# Shaping a nanobody against a bacterial YjzC family protein

The target is a bacterial YjzC family protein, or possibly one domain of it: MTTATTVGARRKTGETCPVSGRWRFDGYLDGSSSPPPRPEEKEIPLSKGETFPPIRSSGKACWWKLVQRI

The starting binder is a nanobody (VHH): QVQLQESGGGLVQPGGSLRLSCAASGFTVRDSLMSWVRQAPGEGREWVSFIAPRGGNAYYADSVKGRFTIARDNVKNTLYLLMDSLKSDDTAVYYCAKDDESAPYPSFAYWGQGTQVTVSS

This is the structural model for those sequences.
């Protein structure tokens, strides 16, 4: 455990989740904000070792920000 | 019942090609976010590709971009991974996975037993 992953850390679709937690949508990788994710898509629980997913409704890769460790 | 069955793996020489298939039942592949993941011996699972529903975009891990193609056949309800220019680093068990639409976010909770791809000279 040499890497501190704190609330506010950002990871992108395709990266491996470094810490189990709730992760919030933080914009698309292409720099757009459109289309906005559905309300239920804006925050996900993701386990350490899993891959950050895209937004389902848009099919687009995005940034995720850690909001709470689990 | 969601079921996924991968096939098409095998032994191939470097530079070779394979087409993996994922026969699906209990859901419609066209309408689902689908992915391929792989796991080499002693390694964690590595995401390979996903394809968005209904003519949406496909995305690829950097390690396979330009060499692999994800596709589906809506008549056969089947997902494919077309692999070209295979390298020894591609040796792994390949799984097809389905998004669980009952969750508010993509969750690849459904996947098959996998098909072995071995790339050796």
């Amino acid at each position: 455990m040499t890497t501190a992953t704190t609330v506010g850390a950002r990871r992108k679709t395709g990266e491996t989740c470094p810490v189990s937690g709730r992760w919030r949508f933080d914009g698309y990788l292409d720099g757009s904000s459109s289309p906005p994710p559905r309300p239920e898509e804006k925050e996900i629980p993701l386990s350490k070792g899993e891959t950050f997913p895209p937004i389902r409704s848009s099919g687009k890769a995005c940034w995720w920000k850690l909001v709470q460790r689990i | 019942q969601v079921q996924l069955q991968e096939s098409g793996g095998g032994l191939v020489q470097p530079g070779g090609s394979l087409r993996l298939s994922c026969a699906a039942s209990g859901f419609t592949v066209r309408d689902s976010l689908m992915s391929w993941v792989r796991q080499a011996p002693g390694e964690g699972r590595e995401w390979v590709s996903f394809i968005a529903p209904r003519g949406g975009n496909a995305y690829y891990a950097d390690s396979v971009k330009g060499r692999f193609t994800i596709a589906r056949d809506n008549v056969k309800n089947t997902l494919y991974l077309l692999m070209d220019s295979l390298k020894s680093d591609d040796t792994a068990v390949y799984y097809c996975a389905k998004d669980d639409e009952s969750a508010p976010y993509p969750s690849f909770a459904y996947w098959g037993q996998g098909t072995q791809v071995t790339v050796s000279s």

The site centres on a target loop carrying Pro53, Pro54, Arg56 and Gly59, flanked by strands bearing Ile44, Pro45, Glu50 and Thr51 and a helix bearing Glu40 and Glu41. At the start, the binder's CDR3 loop meets target Arg56 and its surroundings, while CDR1, CDR2 and framework Trp47 cover the adjacent surface. Numbering runs sequentially along each chain and follows no antibody scheme.

Every structure and binding outcome here comes from computation, not experiment. Each step mutates the parent sequence, meaning the best design so far.

## CDR1 and the middle of CDR3

Step 1 combines Leu33Phe with Pro104Gln, and the pair is predicted to boost binding. In CDR1, Leu33 rests on target Pro54, whereas the larger phenylalanine also reaches target Arg56 and Gly59. In CDR3, Pro104 only grazes the target, but glutamine's amide hydrogen-bonds to the backbone of target Glu40 and Glu43. Binder Tyr105 meanwhile trades target Pro45 for Leu46 and Pro53. Either mutation could account for the gain, and both enter the parent sequence.

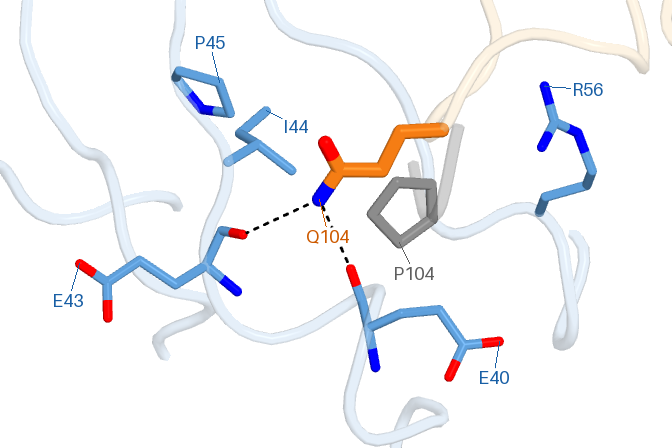
Pro104Gln, with the old side chain in gray, the new one in orange, and target Glu40, Glu43, Ile44, Pro45 and Arg56 in blue. Here and below, any dashes link polar atoms that lie close in one sampled model; the text goes by what most predictions agree on, which may be fewer bonds.

## CDR2 and the far end of CDR3

Step 2 introduces Tyr59Lys and Ser107Arg, and predicted affinity increases greatly. In CDR2, Tyr59 lies against target Ala61, while lysine lies against target Gly59. In CDR3, Ser107 hardly reaches target Arg56, but the long, positive arginine forms a salt bridge with target Glu50.

The binder also shifts position. Framework Arg45 now hydrogen-bonds to target Thr51 and the backbone of target Gly49, binder Trp47 moves from target Gly14 to Thr13, and binder Phe33 leaves target Pro54 and Gly59. The new polar contacts plausibly outweigh the lost packing, though neither mutation can be credited alone. Both are carried forward.

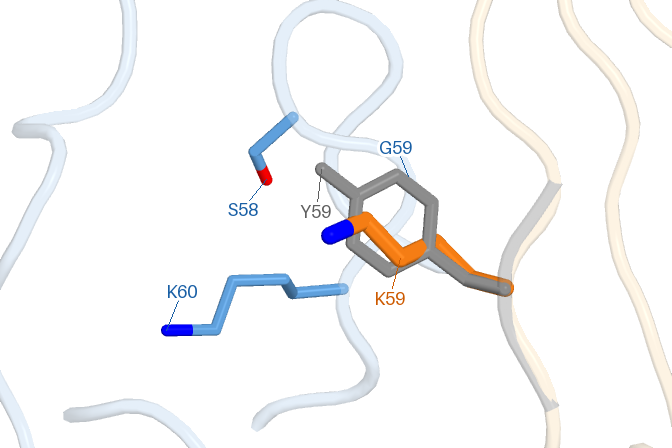
Tyr59Lys beside target Ser58, Gly59 and Lys60, with the old binder laid onto the new pose.

Step 3, Phe50His with Lys59Trp, ranks far lower than the parent sequence. Binder Phe50 sits against target Pro54 and Gly59. Histidine keeps both, adds target Lys60 and Ala61, and hydrogen-bonds to the Gly59 backbone. Tryptophan widens lysine's contact to target Ser58 through Lys60. Elsewhere, however, binder Arg45 loses its bond to target Gly49, and binder Gln104 leaves target Glu40. Extra contacts in CDR2 may come at the expense of the wider fit, and neither mutation is kept.

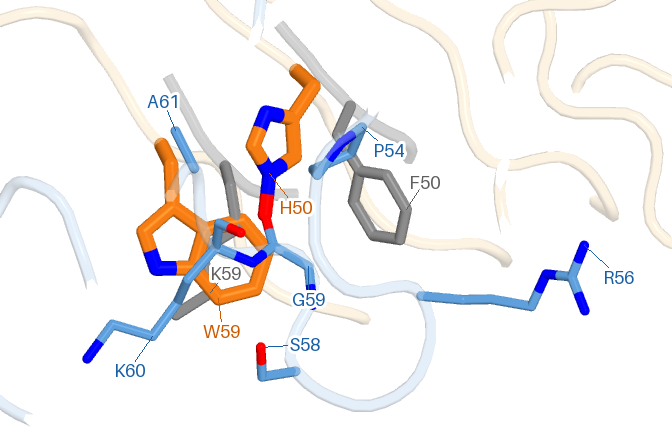
Phe50His and Lys59Trp with target Pro54, Arg56 and Ser58 through Ala61.

## Around target Arg56

Step 4 makes Asp100Tyr, which is expected to hurt severely. In the parent sequence, Asp100 makes a backbone hydrogen bond with target Arg56. With tyrosine, the binder cannot be placed reliably on the target. A backbone bond could in principle survive the swap, so the small acidic side chain may matter for loop shape or for attraction to the arginine. Asp100 stays.

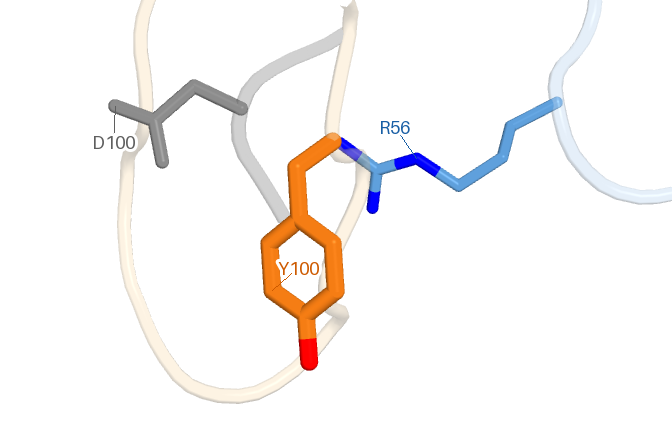
Asp100Tyr near target Arg56, with the variant laid onto the parent's pose.

In step 5, Phe33Arg and Asp99Lys together are predicted to diminish binding sharply. Phe33 leans on target Arg56, and Asp99 forms a salt bridge with it. The variant has no trustworthy binding geometry. Two new positive charges beside a target arginine suggest repulsion, although their separate costs are unknown. Both are dropped.

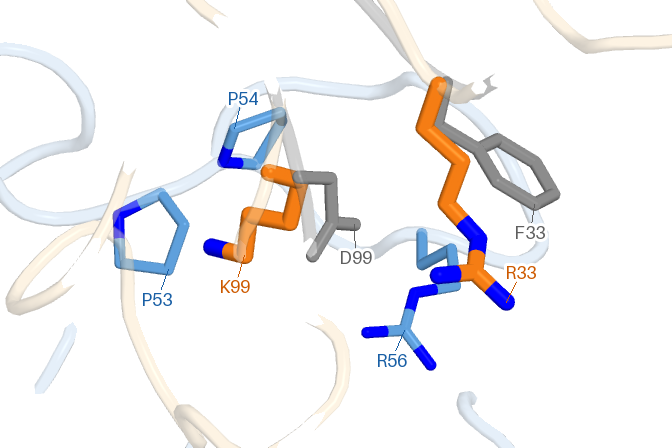
Phe33Arg and Asp99Lys, laid onto the parent's pose, with target Pro53, Pro54 and Arg56.

## The surface over target Pro53 and Pro54

Step 6, Phe50Leu, is far inferior by the score. The parent's ring covers target Pro54 and Gly59, while the leucine variant finds no dependable placement. Aromatic faces pack well against proline rings and the exposed backbone at glycine, so hydrophobicity alone is probably not enough here. Phe50 is retained.

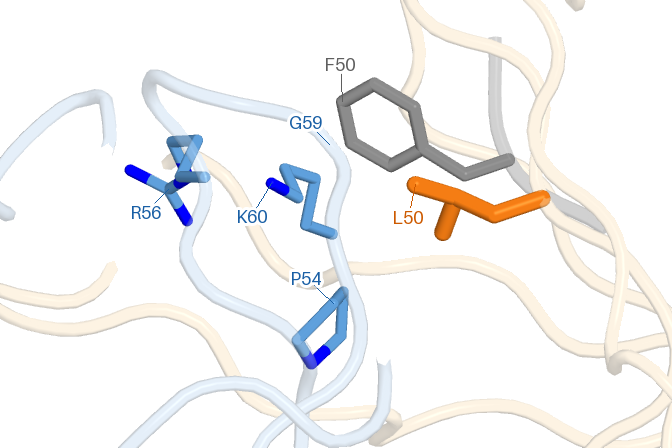
Phe50Leu with target Pro54, Arg56, Gly59 and Lys60.

Step 7 pairs Phe50Trp with Gln104Trp, and predicted affinity decreases steeply. Bulky indoles replace the ring on target Pro54 and Gly59 and the glutamine on target Glu40, leaving the modelled complex uncertain. Neither is adopted. The variants at binder position 50 all fit a preference for phenylalanine's size and shape, but only leucine is tested alone.

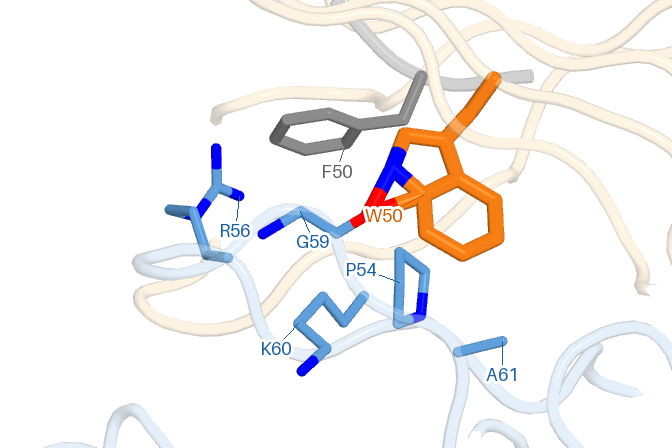
Phe50Trp with target Pro54, Arg56, Gly59, Lys60 and Ala61.

With Asp100Pro and Phe108Met, step 8 ranks much lower. The parent's Phe108 lies across target Thr51, Pro53 and Pro54, and its Asp100 has the backbone bond to target Arg56. No reliable contacts can be read from the variant. Proline restricts the backbone and lacks an amide hydrogen, while methionine gives up a flat ring, so either could be responsible. The parent sequence stands.

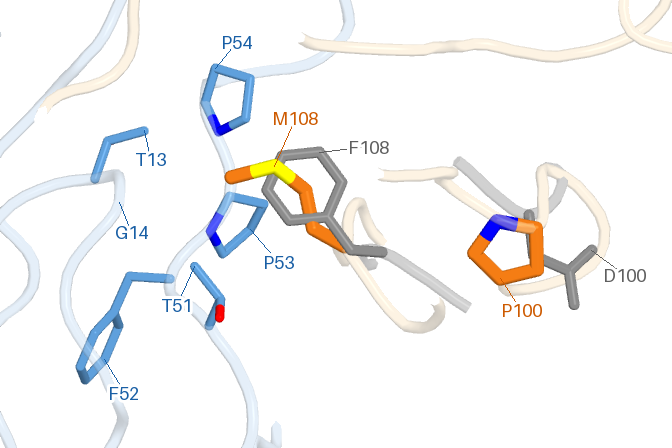
Phe108Met and Asp100Pro with target Thr13, Gly14 and Thr51 through Pro54.

## Along CDR3

Step 9 tries Glu101Asp, which is predicted to diminish binding greatly. Glu101 only brushes target Arg56, and the shorter aspartate holds no consistent target contact, while binder Lys59 picks up target Lys60. These small differences do not explain so large a loss. Glutamate remains.

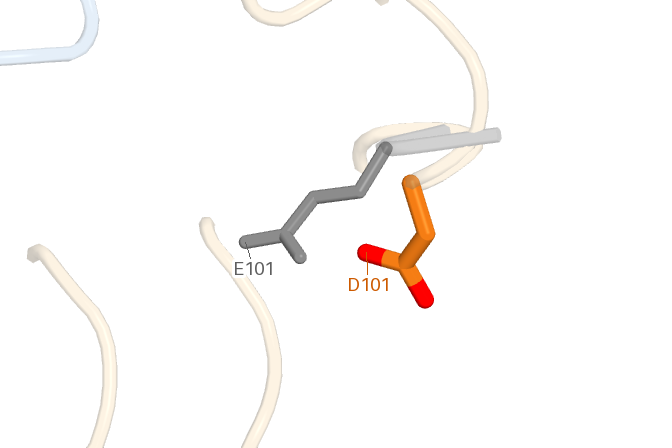
Glu101Asp, with the old binder laid onto the new pose and no target residue close enough to draw.

Step 10, Tyr105Trp, is markedly inferior by the score. Both residues rest against target Ile44 and Pro45, and both make a backbone hydrogen bond with target Arg56. The contacts offer no explanation, a reminder that the same partners need not mean an equally good fit. Tyrosine is kept.

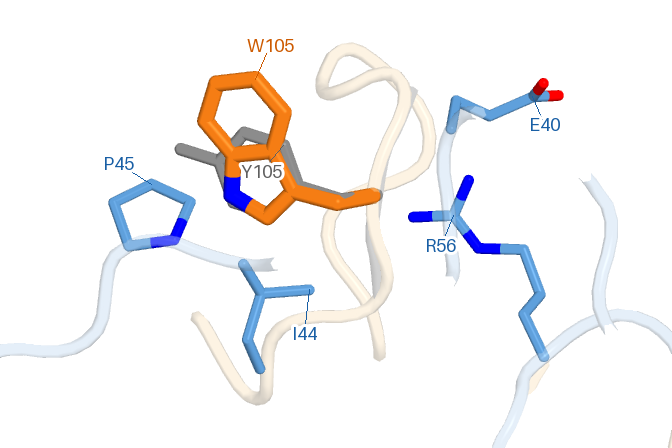
Tyr105Trp with target Glu40, Ile44, Pro45 and Arg56.

Pro106Glu, in step 11, is expected to hurt badly. Pro106 nestles against target Glu41 and Pro53, and its replacement leaves the binder's placement unresolved. Glutamate probably loosens the loop and brings a negative charge near target Glu41. It is discarded.

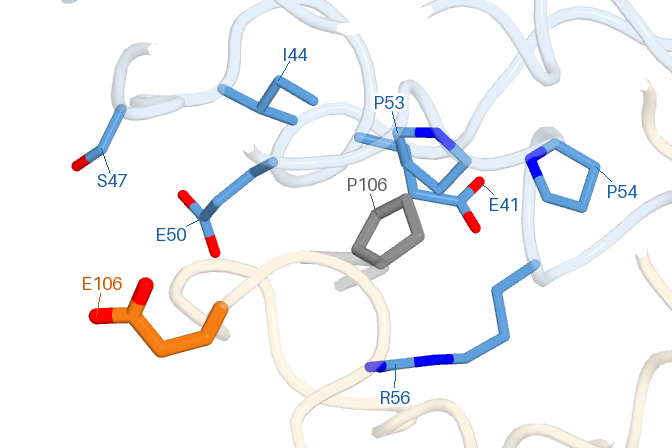
Pro106Glu, laid onto the parent's pose, with target residues including Glu41, Glu50, Pro53 and Arg56.

Step 12 joins Pro106Trp to Phe108Met and ranks far below the parent sequence. Both original residues touch target Pro53, with Pro106 extending to target Glu41 and Phe108 to target Thr51 and Pro54. No credible complex emerges, and neither mutation is kept. Losing proline's compact rigidity would fit both variants at position 106, but methionine may contribute here.

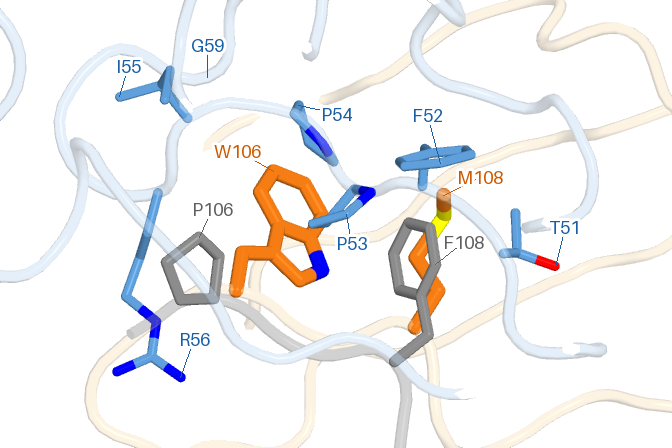
Phe108Met and Pro106Trp with target Thr51 through Arg56 and Gly59.

Step 13 makes Tyr105Ile, and predicted affinity decreases sharply. Tyrosine's packing against target Ile44 and Pro45 and its backbone bond to target Arg56 give way to an uncertain arrangement. Since a branched aliphatic group and a larger aromatic both fare poorly, the site seems to favor tyrosine's particular shape, or perhaps its hydroxyl. Tyr105 stays.

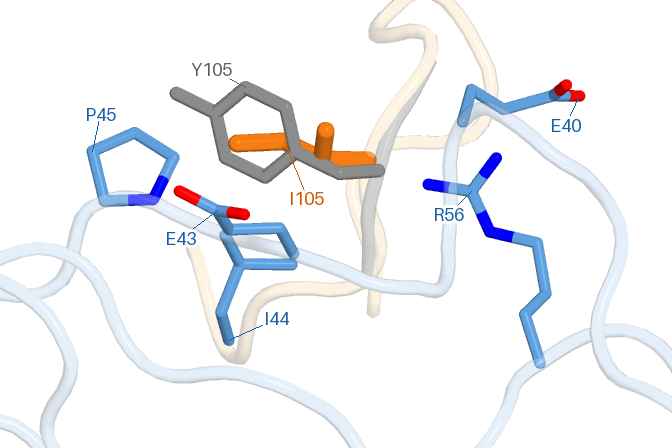
Tyr105Ile with target Glu40, Glu43, Ile44, Pro45 and Arg56.

In step 14, Arg107Glu is predicted to diminish binding severely. The salt-bridge partner of target Glu50 becomes a like charge, and the binder can no longer be positioned with confidence. This supports a role for the charge pair, without showing how much of step 2's gain it supplies. Arginine is retained.

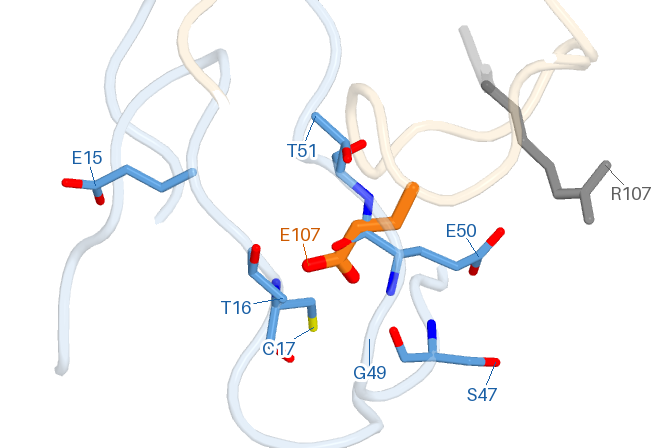
Arg107Glu, laid onto the parent's pose, with target residues including Glu15, Gly49, Glu50 and Thr51.

Step 15 tries Ala103Arg, which is expected to help. Ala103 has no persistent target contact in the parent sequence, whereas Arg103 makes a backbone hydrogen bond with target Arg56. Alanine makes such a bond in the starting design, so arginine may act indirectly by settling the loop. The mutation joins the parent sequence.

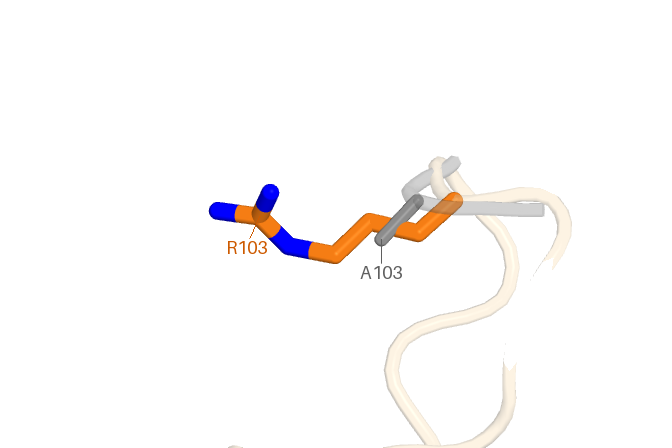
Ala103Arg, with no target residue near enough to be drawn.

## CDR2 and the base of CDR3

Step 16 combines Lys59Tyr with Asp99Glu and is far inferior by the score. Binder position 59 moves from target Gly59 back to Ala61, while Glu99 preserves the salt bridge with target Arg56. Binder Trp47, Phe50 and Pro106 gain contacts with target Gly14, Thr13 and Arg56, respectively. However, binder Arg45 loses its bond to target Thr51, Phe50 leaves target Gly59, and Gln104 leaves target Glu40. Either the ring or the longer acid could drive this rearrangement, and neither is kept.

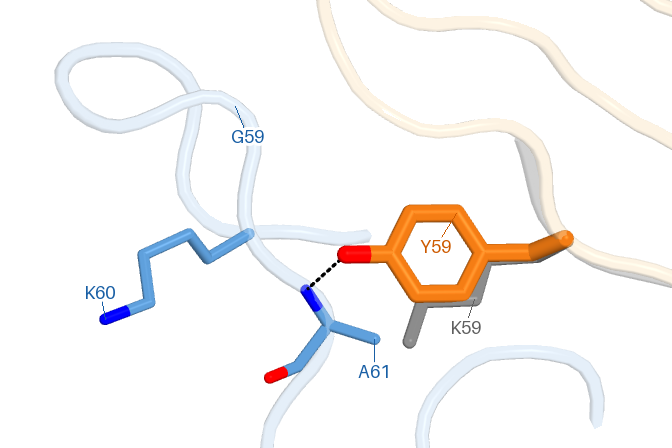
Lys59Tyr beside target Gly59, Lys60 and Ala61, with the old binder laid onto the new pose.

## The whole interface

The best design overall comes from step 15 and ranks far higher than the start, with a confidently modelled interface. It carries Leu33Phe, Tyr59Lys, Ala103Arg, Pro104Gln and Ser107Arg.

Its sequence is: QVQLQESGGGLVQPGGSLRLSCAASGFTVRDSFMSWVRQAPGEGREWVSFIAPRGGNAKYADSVKGRFTIARDNVKNTLYLLMDSLKSDDTAVYYCAKDDESRQYPRFAYWGQGTQVTVSS

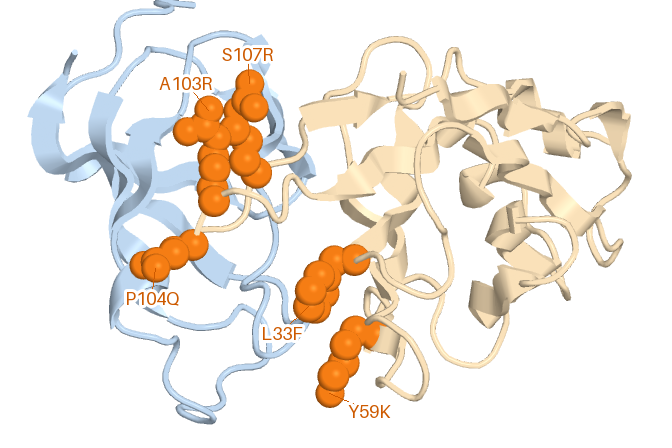
The final complex, with the target in pale blue, the binder in pale orange, and side chains that differ from the start as orange spheres.

The predictions favor a binder that surrounds target Arg56, using an acid at Asp99, a ring at Phe33, and backbone hydrogen bonds at Asp100, Arg103 and Tyr105. They also favor positive Arg107 opposite target Glu50, with framework Arg45 bonding to target Gly49 and Thr51.

For packing, they favor closely fitted rings on the target's prolines: binder Phe50 on Pro54, Tyr105 on Pro45, Pro106 on Pro53, and Phe108 across Pro53 and Pro54. Binder Lys59 and Gln104 belong to the preferred design, although, like Phe33, they are never tested alone.

The predictions argue against placing like charges opposite target Arg56, Glu50 or Glu41, exchanging those fitted rings for bulkier or aliphatic side chains, and replacing binder Asp100. Even Glu101Asp carries a large predicted cost, so a conservative mutation with little target contact should not be assumed harmless.